# Redesigning a minibinder for a Parabacteroides Arm DNA-binding protein

The target is an Arm DNA-binding domain-containing protein from Parabacteroides.

Target sequence: MEEKKSTFTVLFYLKKNAPKKDGTVPIMIRITVDGADKTRSAKLSVDPARWDKVKMRVKGKDSYAQQINNVLDQWMRNIGAKYDKIFHREGYVSAEKVDNAVMGVDIAKNTLLKLFKEHNEEFEKKVGK

Starting minibinder: SEMARLLAIIALVDSPDLADQIEGLKGLIEFYKTFMKNFGYEKSPELLRNLRAIQDELEDVEAMYRNQ

Structure prediction before any mutation:
Amino acid sequence: MEEKKSTFTVLFYLKKNAPKKDGTVPIMIRITVDGADKTRSAKLSVDPARWDKVKMRVKGKDSYAQQINNVLDQWMRNIGAKYDKIFHREGYVSAEKVDNAVMGVDIAKNTLLKLFKEHNEEFEKKVGK
Amino acid sequence: SEMARLLAIIALVDSPDLADQIEGLKGLIEFYKTFMKNFGYEKSPELLRNLRAIQDELEDVEAMYRNQ
Repeated sequence: MEEKKSTFTVLFYLKKNAPKKDGTVPIMIRITVDGADKTRSAKLSVDPARWDKVKMRVKGKDSYAQQINNVLDQWMRNIGAKYDKIFHREGYVSAEKVDNAVMGVDIAKNTLLKLFKEHNEEFEKKVGK
Repeated sequence: SEMARLLAIIALVDSPDLADQIEGLKGLIEFYKTFMKNFGYEKSPELLRNLRAIQDELEDVEAMYRNQ
């Protein structure tokens, strides 16, 4: 019996309203599952004059283009792998679940740091009294 | 200090070297479990979800390391 697969797309685009100090513009990722989306930073910035909007890649074959495009290819593969793992494990997928899986370690690190700092401050107050 | 140990673990997780990432992720899992036990978060759905995300990432990085 064939399982029904959710509609799933991934797009890369430039956040042109948020240029960095060096004039480059962040590359964003839009993950869409069944018409609902989540956006996330690719943690990359590009000279907007070098960006091919249709191909969603950096123009040219020089070292600059190859480095960025290789990372974008890796993003595509990682997001696809997370989608497939969630579908296999749970039988359904949402854009939020995929985004959380892609960014989950960053979220986990920040949560632990915040909680650990809060408990250390509480401990130091009790000792200092 | 435990803060210094946590920061060192995070530096390994953020390293571009896959072997460092594996060491860091293993350390982060251990730190999470110990922290949750010491401060009563063993049943926290948020922290259990975060712990699972770290474990899933370790599996992915280990697979990449074996294939390089």

All structures here are computational predictions, and every outcome comes from scoring the modelled interface rather than from an experiment.

## Helix 3 and its neighbours on the binding face

What happens when the binder takes the mutation Glu46Asp? The mutant scores about level with the starting sequence, which remains the working design. Glu46, in binder helix 3, only grazes the target's Thr111, and the shorter Asp has no steady partner. A salt bridge from binder Glu59 to target Lys85 also disappears, at no evident cost.

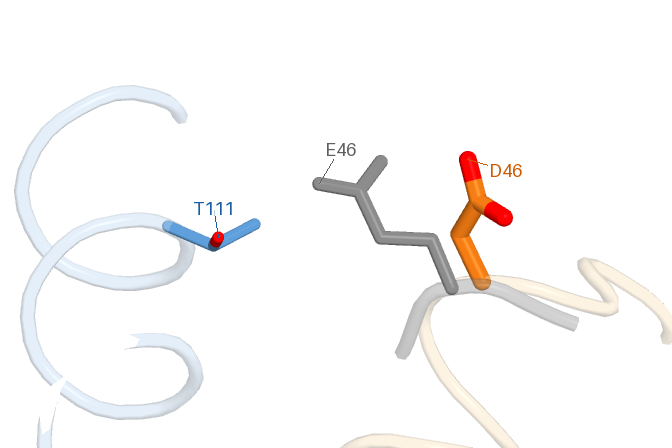
Glu46Asp beside target Thr111, with the old side chain in gray, the new one in orange and the target in blue. The close-ups each come from a single predicted structure, whose polar contacts are dashed; the description keeps to bonds found in a majority of the models.

How does Glu2Val + Leu28Ile fare? It leaves the score essentially unchanged and is not kept. In helix 1, Val2 retains the contact with target Phe116 and adds Phe123 and Glu124, including a backbone hydrogen bond to the latter. In helix 2, Ile28 settles against target Lys109, which Leu only brushed. Binder Phe35 meanwhile loses target Leu112, so gains and losses may cancel.

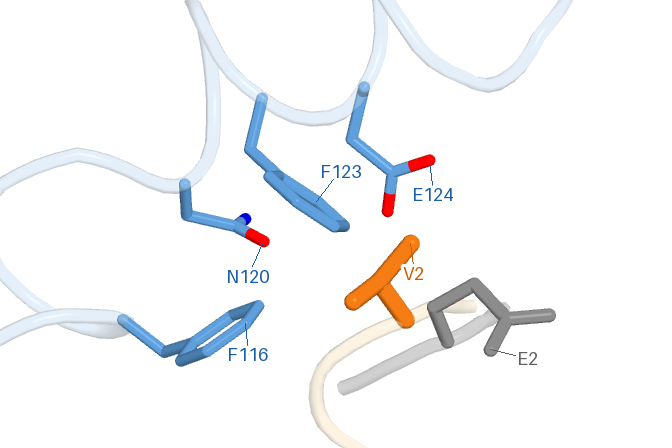
Glu2Val with target Phe116, Asn120, Phe123 and Glu124.

What about three mutations in helix 3, Leu47Phe + Ile54Val + Glu59Pro? The result is roughly a tie, so the working design stands. Phe47 rests on target Leu115 just as Leu did, while the smaller Val54 loosens the contact with target Ala108. Pro59 gives up the salt bridge to target Lys85, again suggesting that this pairing matters little.

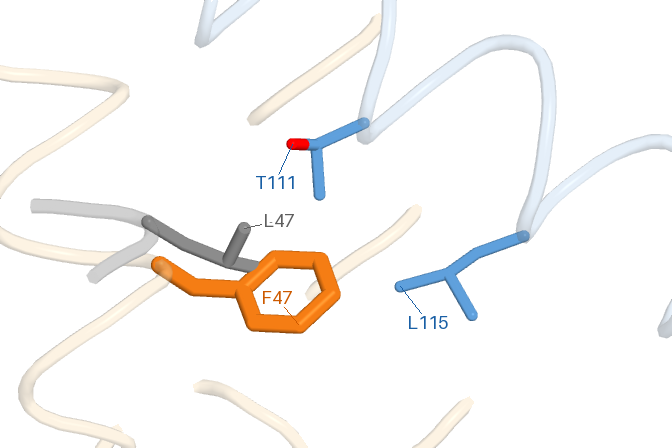
Leu47Phe next to target Thr111 and Leu115.

Where does Ile10Phe + Arg52Glu + Asp60Thr land? It scores above the starting sequence and becomes the working design. Phe10 in helix 1 covers the same target residues as Ile, Lys109 and Leu113, and position 52 makes no steady contact in either form. In helix 3, Thr60 trades salt bridges with target Lys82 and Lys85 for packing against Asn78.

Elsewhere, binder Asp56 picks up target Lys85, binder Gln21 hydrogen-bonds to target Gln74, and binder Met3 reaches target Leu113. These added contacts may explain the gain, but no single mutation can take the credit.

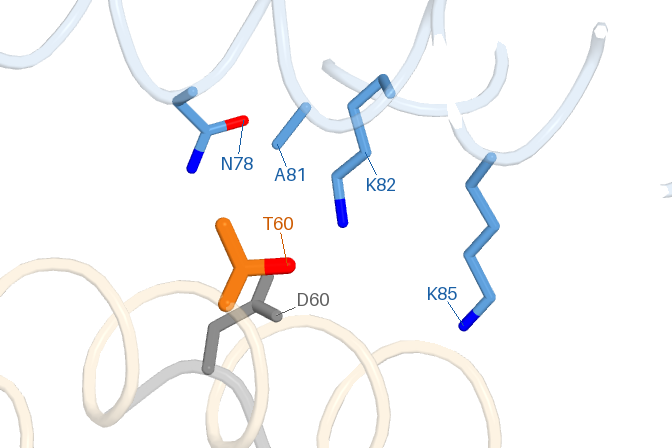
Asp60Thr among target Asn78, Ala81, Lys82 and Lys85.

## Around the target's Gln74 and Lys82

What comes of Leu18Phe + Phe39His, both in helix 2? This mutant scores below the working design and is dropped. Phe18 lies against target Gln74 as Leu did, and His39 keeps the packing on target His119 while adding a hydrogen bond to it. The contacts do not explain the decline.

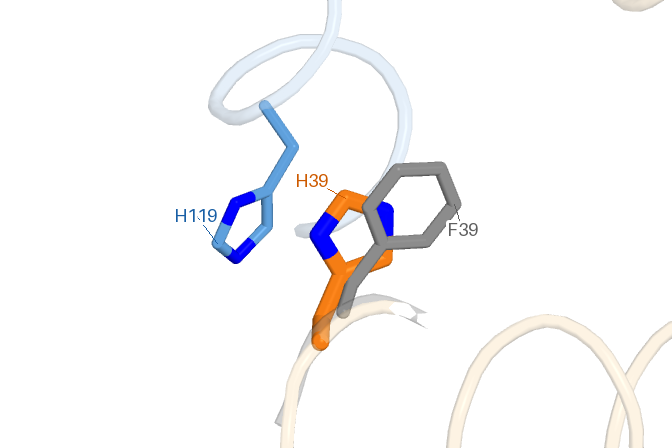
Phe39His beside target His119.

How does the design respond to Glu2Asp + Glu57Val + Glu59Phe? Its score falls far below that of the working design. Asp2 still touches target Phe116, and Phe59 loses only a glancing contact with target Lys85. The larger change is at position 57 in helix 3, where Glu hydrogen-bonds to target Asn78, forms a salt bridge with Lys82 and leans on Val105. Val keeps only the last of these, making the lost polar contacts the likeliest cause.

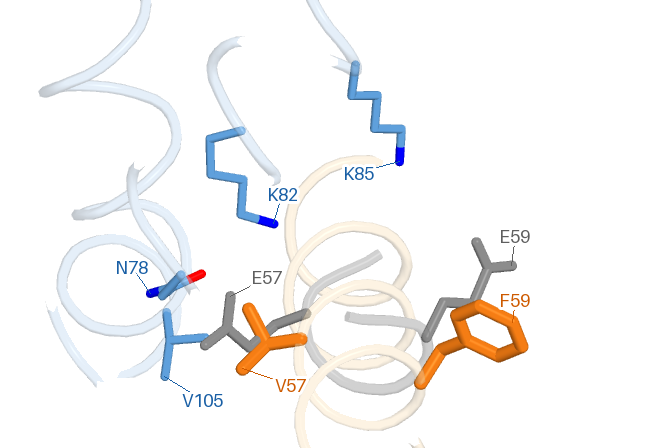
Glu57Val and Glu59Phe with target Asn78, Lys82, Lys85 and Val105.

What does Met64Glu do on its own? It scores below the working design. Near the end of helix 3, Met64 lies across target Gln74, Arg77 and Asn78. Glu holds none of them, even though its charge might seem to suit the arginine. The hydrogen bonds from binder Pro16 and Gln21 to target Gln74 vanish too, so the flexible, nonpolar Met probably helps seat this whole end.

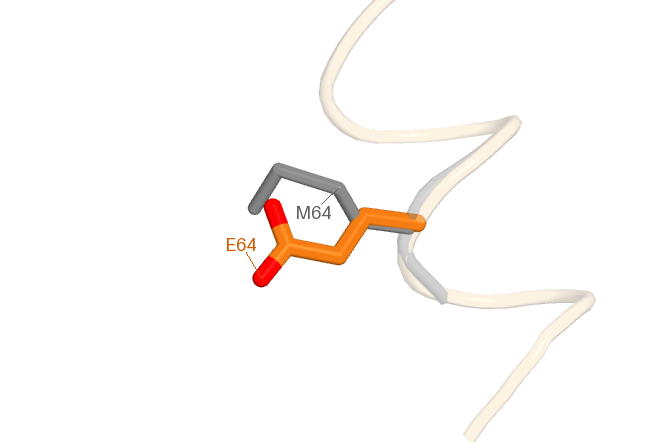
Met64Glu, with the old binder laid onto the new pose and no target residue near enough to draw.

## Along the target's Val105 to Leu112

How does Leu28Met compare? The mutant comes in below the working design. Leu28 in helix 2 only skims target Lys109 and Leu112, whereas Met presses against Ala108 and Lys109. Farther away, binder Pro16 loses its backbone hydrogen bond to target Gln74, and binder Thr60 leaves target Asn78. Closer packing in the middle may come at the expense of the fit at one end.

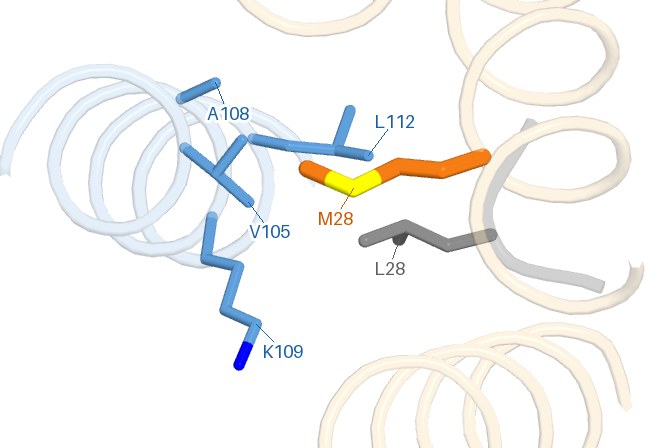
Leu28Met facing target Val105, Ala108, Lys109 and Leu112.

What is the effect of Asn50Gln + Glu57Ile in helix 3? The pair scores far below the working design. Beforehand, Asn50 sits against target Ala108, and Glu57 engages target Asn78, Lys82 and Val105. The mutant cannot be placed reliably on the target, so its contacts are unknown, although Ile has no side-chain group that could replace the polar bonds of Glu.

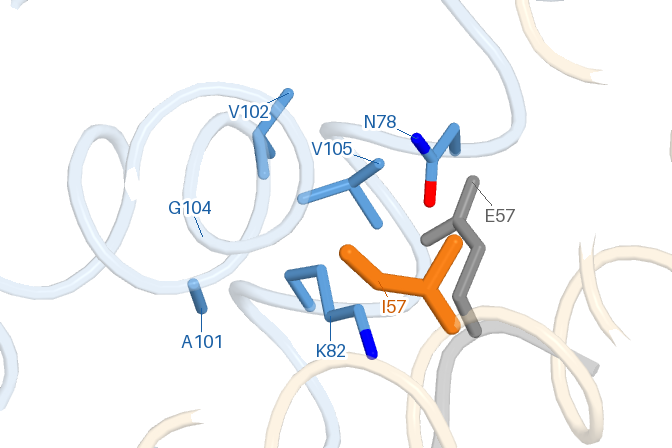
Glu57Ile with target Asn78, Lys82, Ala101, Val102, Gly104 and Val105.

And Phe31Leu + Asn50His + Glu57Phe? This combination ends up below the working design. Leu31 in helix 2 preserves the contacts with target Leu112 and Phe116, and His50 keeps target Ala108 while adding packing and a hydrogen bond to Thr111. Phe57 covers target Asn78 and Val105, but the hydrogen bond and the Lys82 salt bridge are gone. Once more, a nonpolar residue at 57 is a plausible culprit, though it is not tested alone.

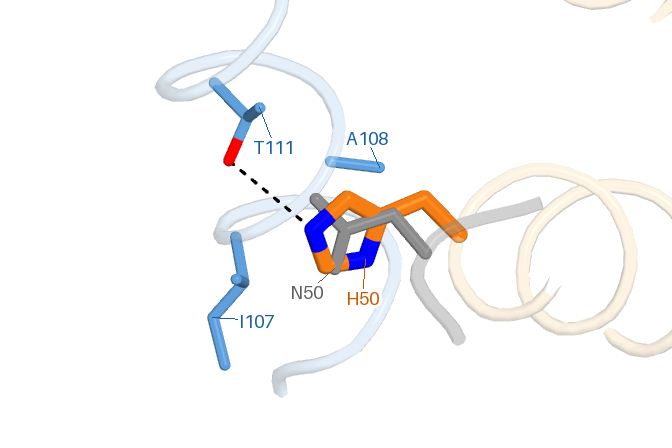
Asn50His near target Ile107, Ala108 and Thr111.

## The two ends, at the target's Phe116 and Arg77

What follows from Met3Trp + Leu48Gln? The mutant scores above the working design, and both mutations are carried forward. Trp3 in helix 1 occupies the same patch as Met, formed by target Leu113, Phe116 and Lys117, and binder Tyr41 gains a contact with target Leu115. Position 48 in helix 3 has no steady target partner before or after. A broad aromatic ring plausibly covers this largely nonpolar patch better, but an indirect contribution from Gln48 cannot be excluded.

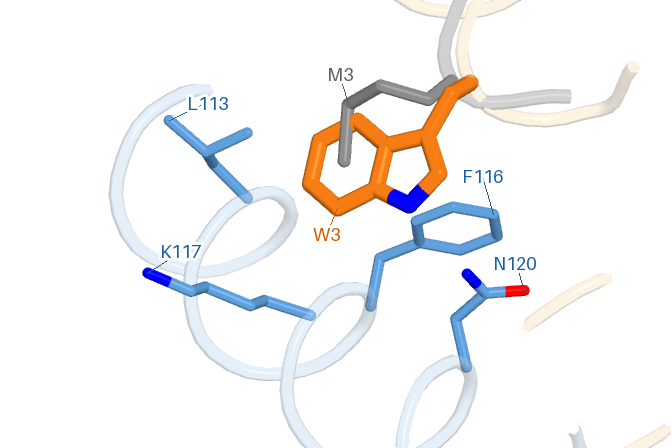
Met3Trp against target Leu113, Phe116, Lys117 and Asn120.

Where does Glu2Asn + Met64Phe leave the score? It drops below that of the new working design. Asn2 maintains the contact with target Phe116. Phe64 touches target Arg77 and Asn78 but misses Gln74, and binder Asp56 loses its salt bridge to target Lys82. Being nonpolar may not be enough at 64, where a rigid ring cannot follow the surface as Met can.

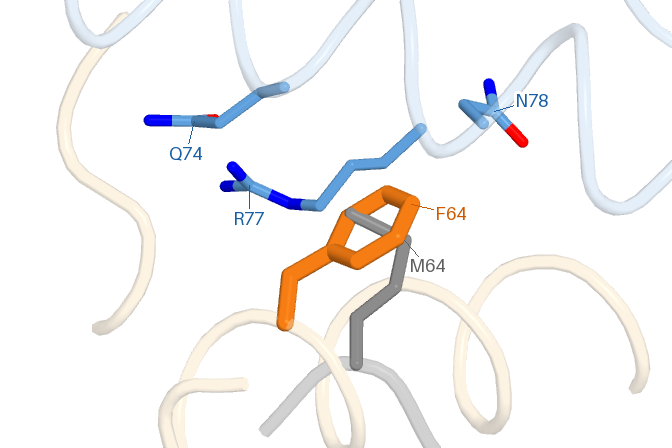
Met64Phe with target Gln74, Arg77 and Asn78.

How about Met64Gln + Gln68His, at the binder's C-terminal end? This one scores far below the working design. Gln is close to Met in size, yet it makes no lasting target contact, and His68 loses a faint touch on target Arg77. Binder Pro16, Leu18 and Gln21 all let go of target Gln74. The resemblance to Met64Glu suggests that a polar side chain at 64 unsettles this region.

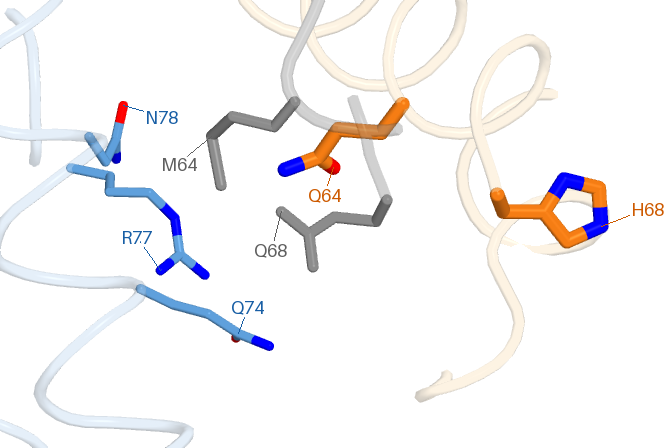
Met64Gln and Gln68His with target Gln74, Arg77 and Asn78.

What does Leu18Tyr bring? It brings a score below the working design's. At the start of helix 2, Tyr18 stays on target Gln74 and adds a hydrogen bond to Arg77. However, binder Gln21 and Met64 both lose target Gln74, and binder Thr60 loses target Asn78. Taken with the earlier mutant containing Phe18, this hints that an aromatic ring fits here less well than Leu.

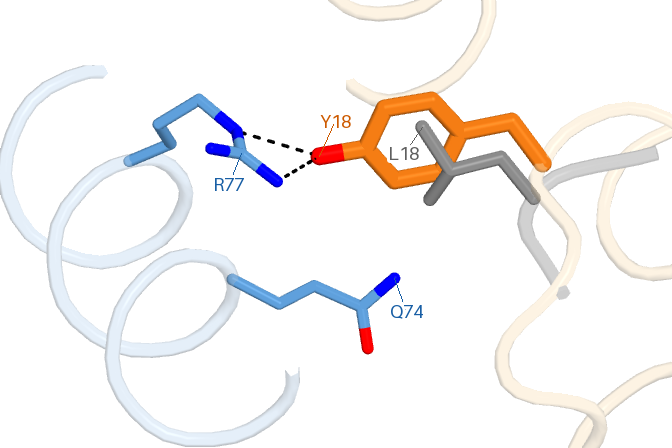
Leu18Tyr beside target Gln74 and Arg77.

## Across the face, from the target's Phe123 to Lys82

What happens with Trp3Met + Pro16Asp + Phe35Val? The mutant lands far below the working design. Phe35 in helix 2 spans target Leu112, Leu115, Phe116 and His119, whereas Val touches only Phe123 in a complex where the binder has shifted. Met3 keeps target Phe116 but not Leu113 or Lys117, and Asp16 loses the loop's backbone hydrogen bond to target Gln74. Since Met3 was compatible with the earlier pose, the shift more likely stems from shrinking residue 35, altering the loop, or both.

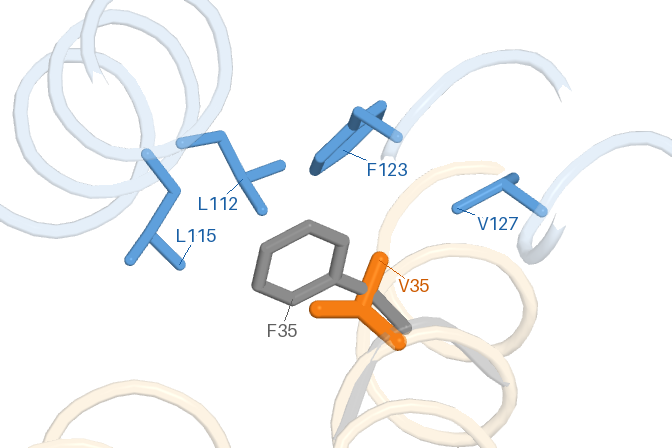
Phe35Val with target Leu112, Leu115, Phe123 and Val127, the old binder laid onto the new pose.

How does Leu25Met + Tyr41Lys + Ala53Ile turn out? It scores far below the working design. In helix 2, Met25 loses the hold that Leu had on target Val105, while Ile53 in helix 3 extends from target Gly104 onto that same valine. In the loop, Tyr41 had packed against target Leu115 and His119 and hydrogen-bonded to the histidine, which Lys scarcely reaches. Binder Asp14 also ends up near the like-charged target Asp106. Any of these changes could contribute.

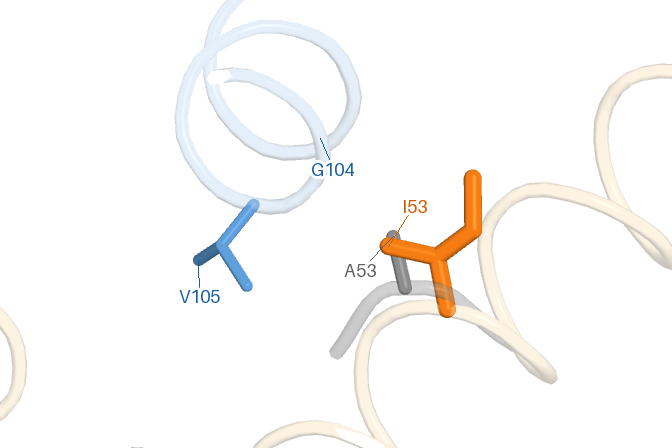
Ala53Ile next to target Gly104 and Val105.

What difference does Glu2Phe make? Very little: it scores on a par with the working design and is not adopted. Phe2 adds target Phe123 and Val127 to the existing Phe116 contact, and binder Asn38 and Phe39 gain target Lys126 and Glu122, respectively. As with Val2, more contact at this edge brings no clear benefit.

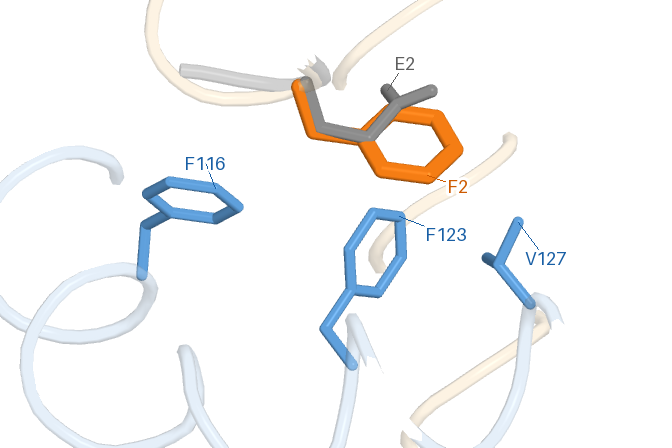
Glu2Phe with target Phe116, Phe123 and Val127.

How does Glu57Gln fare? It scores above the working design and replaces it. Gln57 still rests on target Val105, but a hydrogen bond to target Lys82 takes the place of the salt bridge, and the bond to Asn78 is lost. Unlike Val, Ile or Phe, Gln preserves both the reach and the polar tip of Glu. The contacts alone do not account for the gain, though a neutral amide may be cheaper to bury than a charge and would avoid repelling binder Asp56.

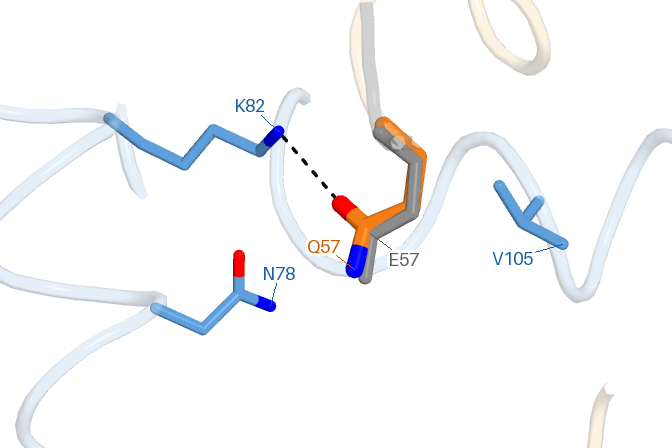
Glu57Gln among target Asn78, Lys82 and Val105.

## The whole interface

The best design carries Met3Trp + Ile10Phe + Leu48Gln + Arg52Glu + Glu57Gln + Asp60Thr. It scores far above the start, and its interface is predicted with confidence.

Final sequence: SEWARLLAIFALVDSPDLADQIEGLKGLIEFYKTFMKNFGYEKSPELQRNLEAIQDQLETVEAMYRNQ

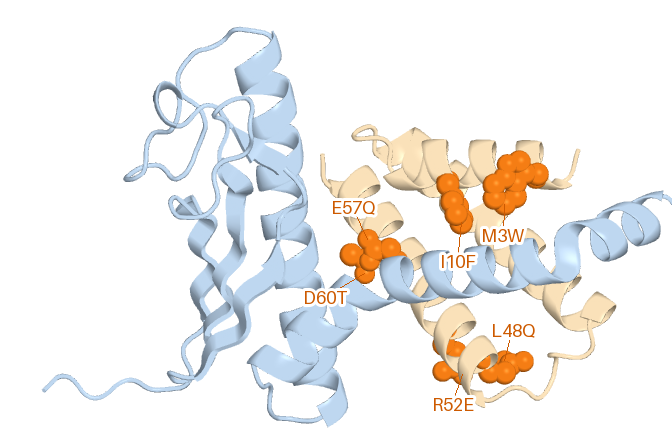
The final complex, with the target in pale blue, the binder in pale orange and the side chains that differ from the start as orange spheres.

The predictions favor a binder that covers the target's Leu112, Leu113, Leu115, Phe116 and His119 with large nonpolar and aromatic side chains. Binder Trp3, Phe10, Phe31, Tyr32, Phe35, Phe39 and Tyr41 supply that cover, while Leu25 sits on target Val105. The evidence for these residues comes from contacts and combined mutations, so their individual shares are uncertain.

Along the target helix from Gln74 to Lys85, single mutations give firmer guidance. The models prefer a flexible, nonpolar Met at binder position 64, Leu at 18, and a neutral hydrogen-bonding Gln at 57. Around them, binder Pro16 and Gln21 hydrogen-bond to target Gln74, binder Thr60 meets target Asn78 and Lys82, and binder Asp56 pairs with target Lys82 and Lys85. Binder positions 2 and 46 appear more forgiving.

For predicted binding, the changes to avoid in the binder are nonpolar residues at 57, polar or aromatic replacements at 64, aromatic rings at 18, Met at 28 and, more tentatively, removing the rings at 35 and 41. Several mutants gain a local contact yet score lower while losing others around target Gln74, so the predictions favor changes that keep both ends of the interface seated.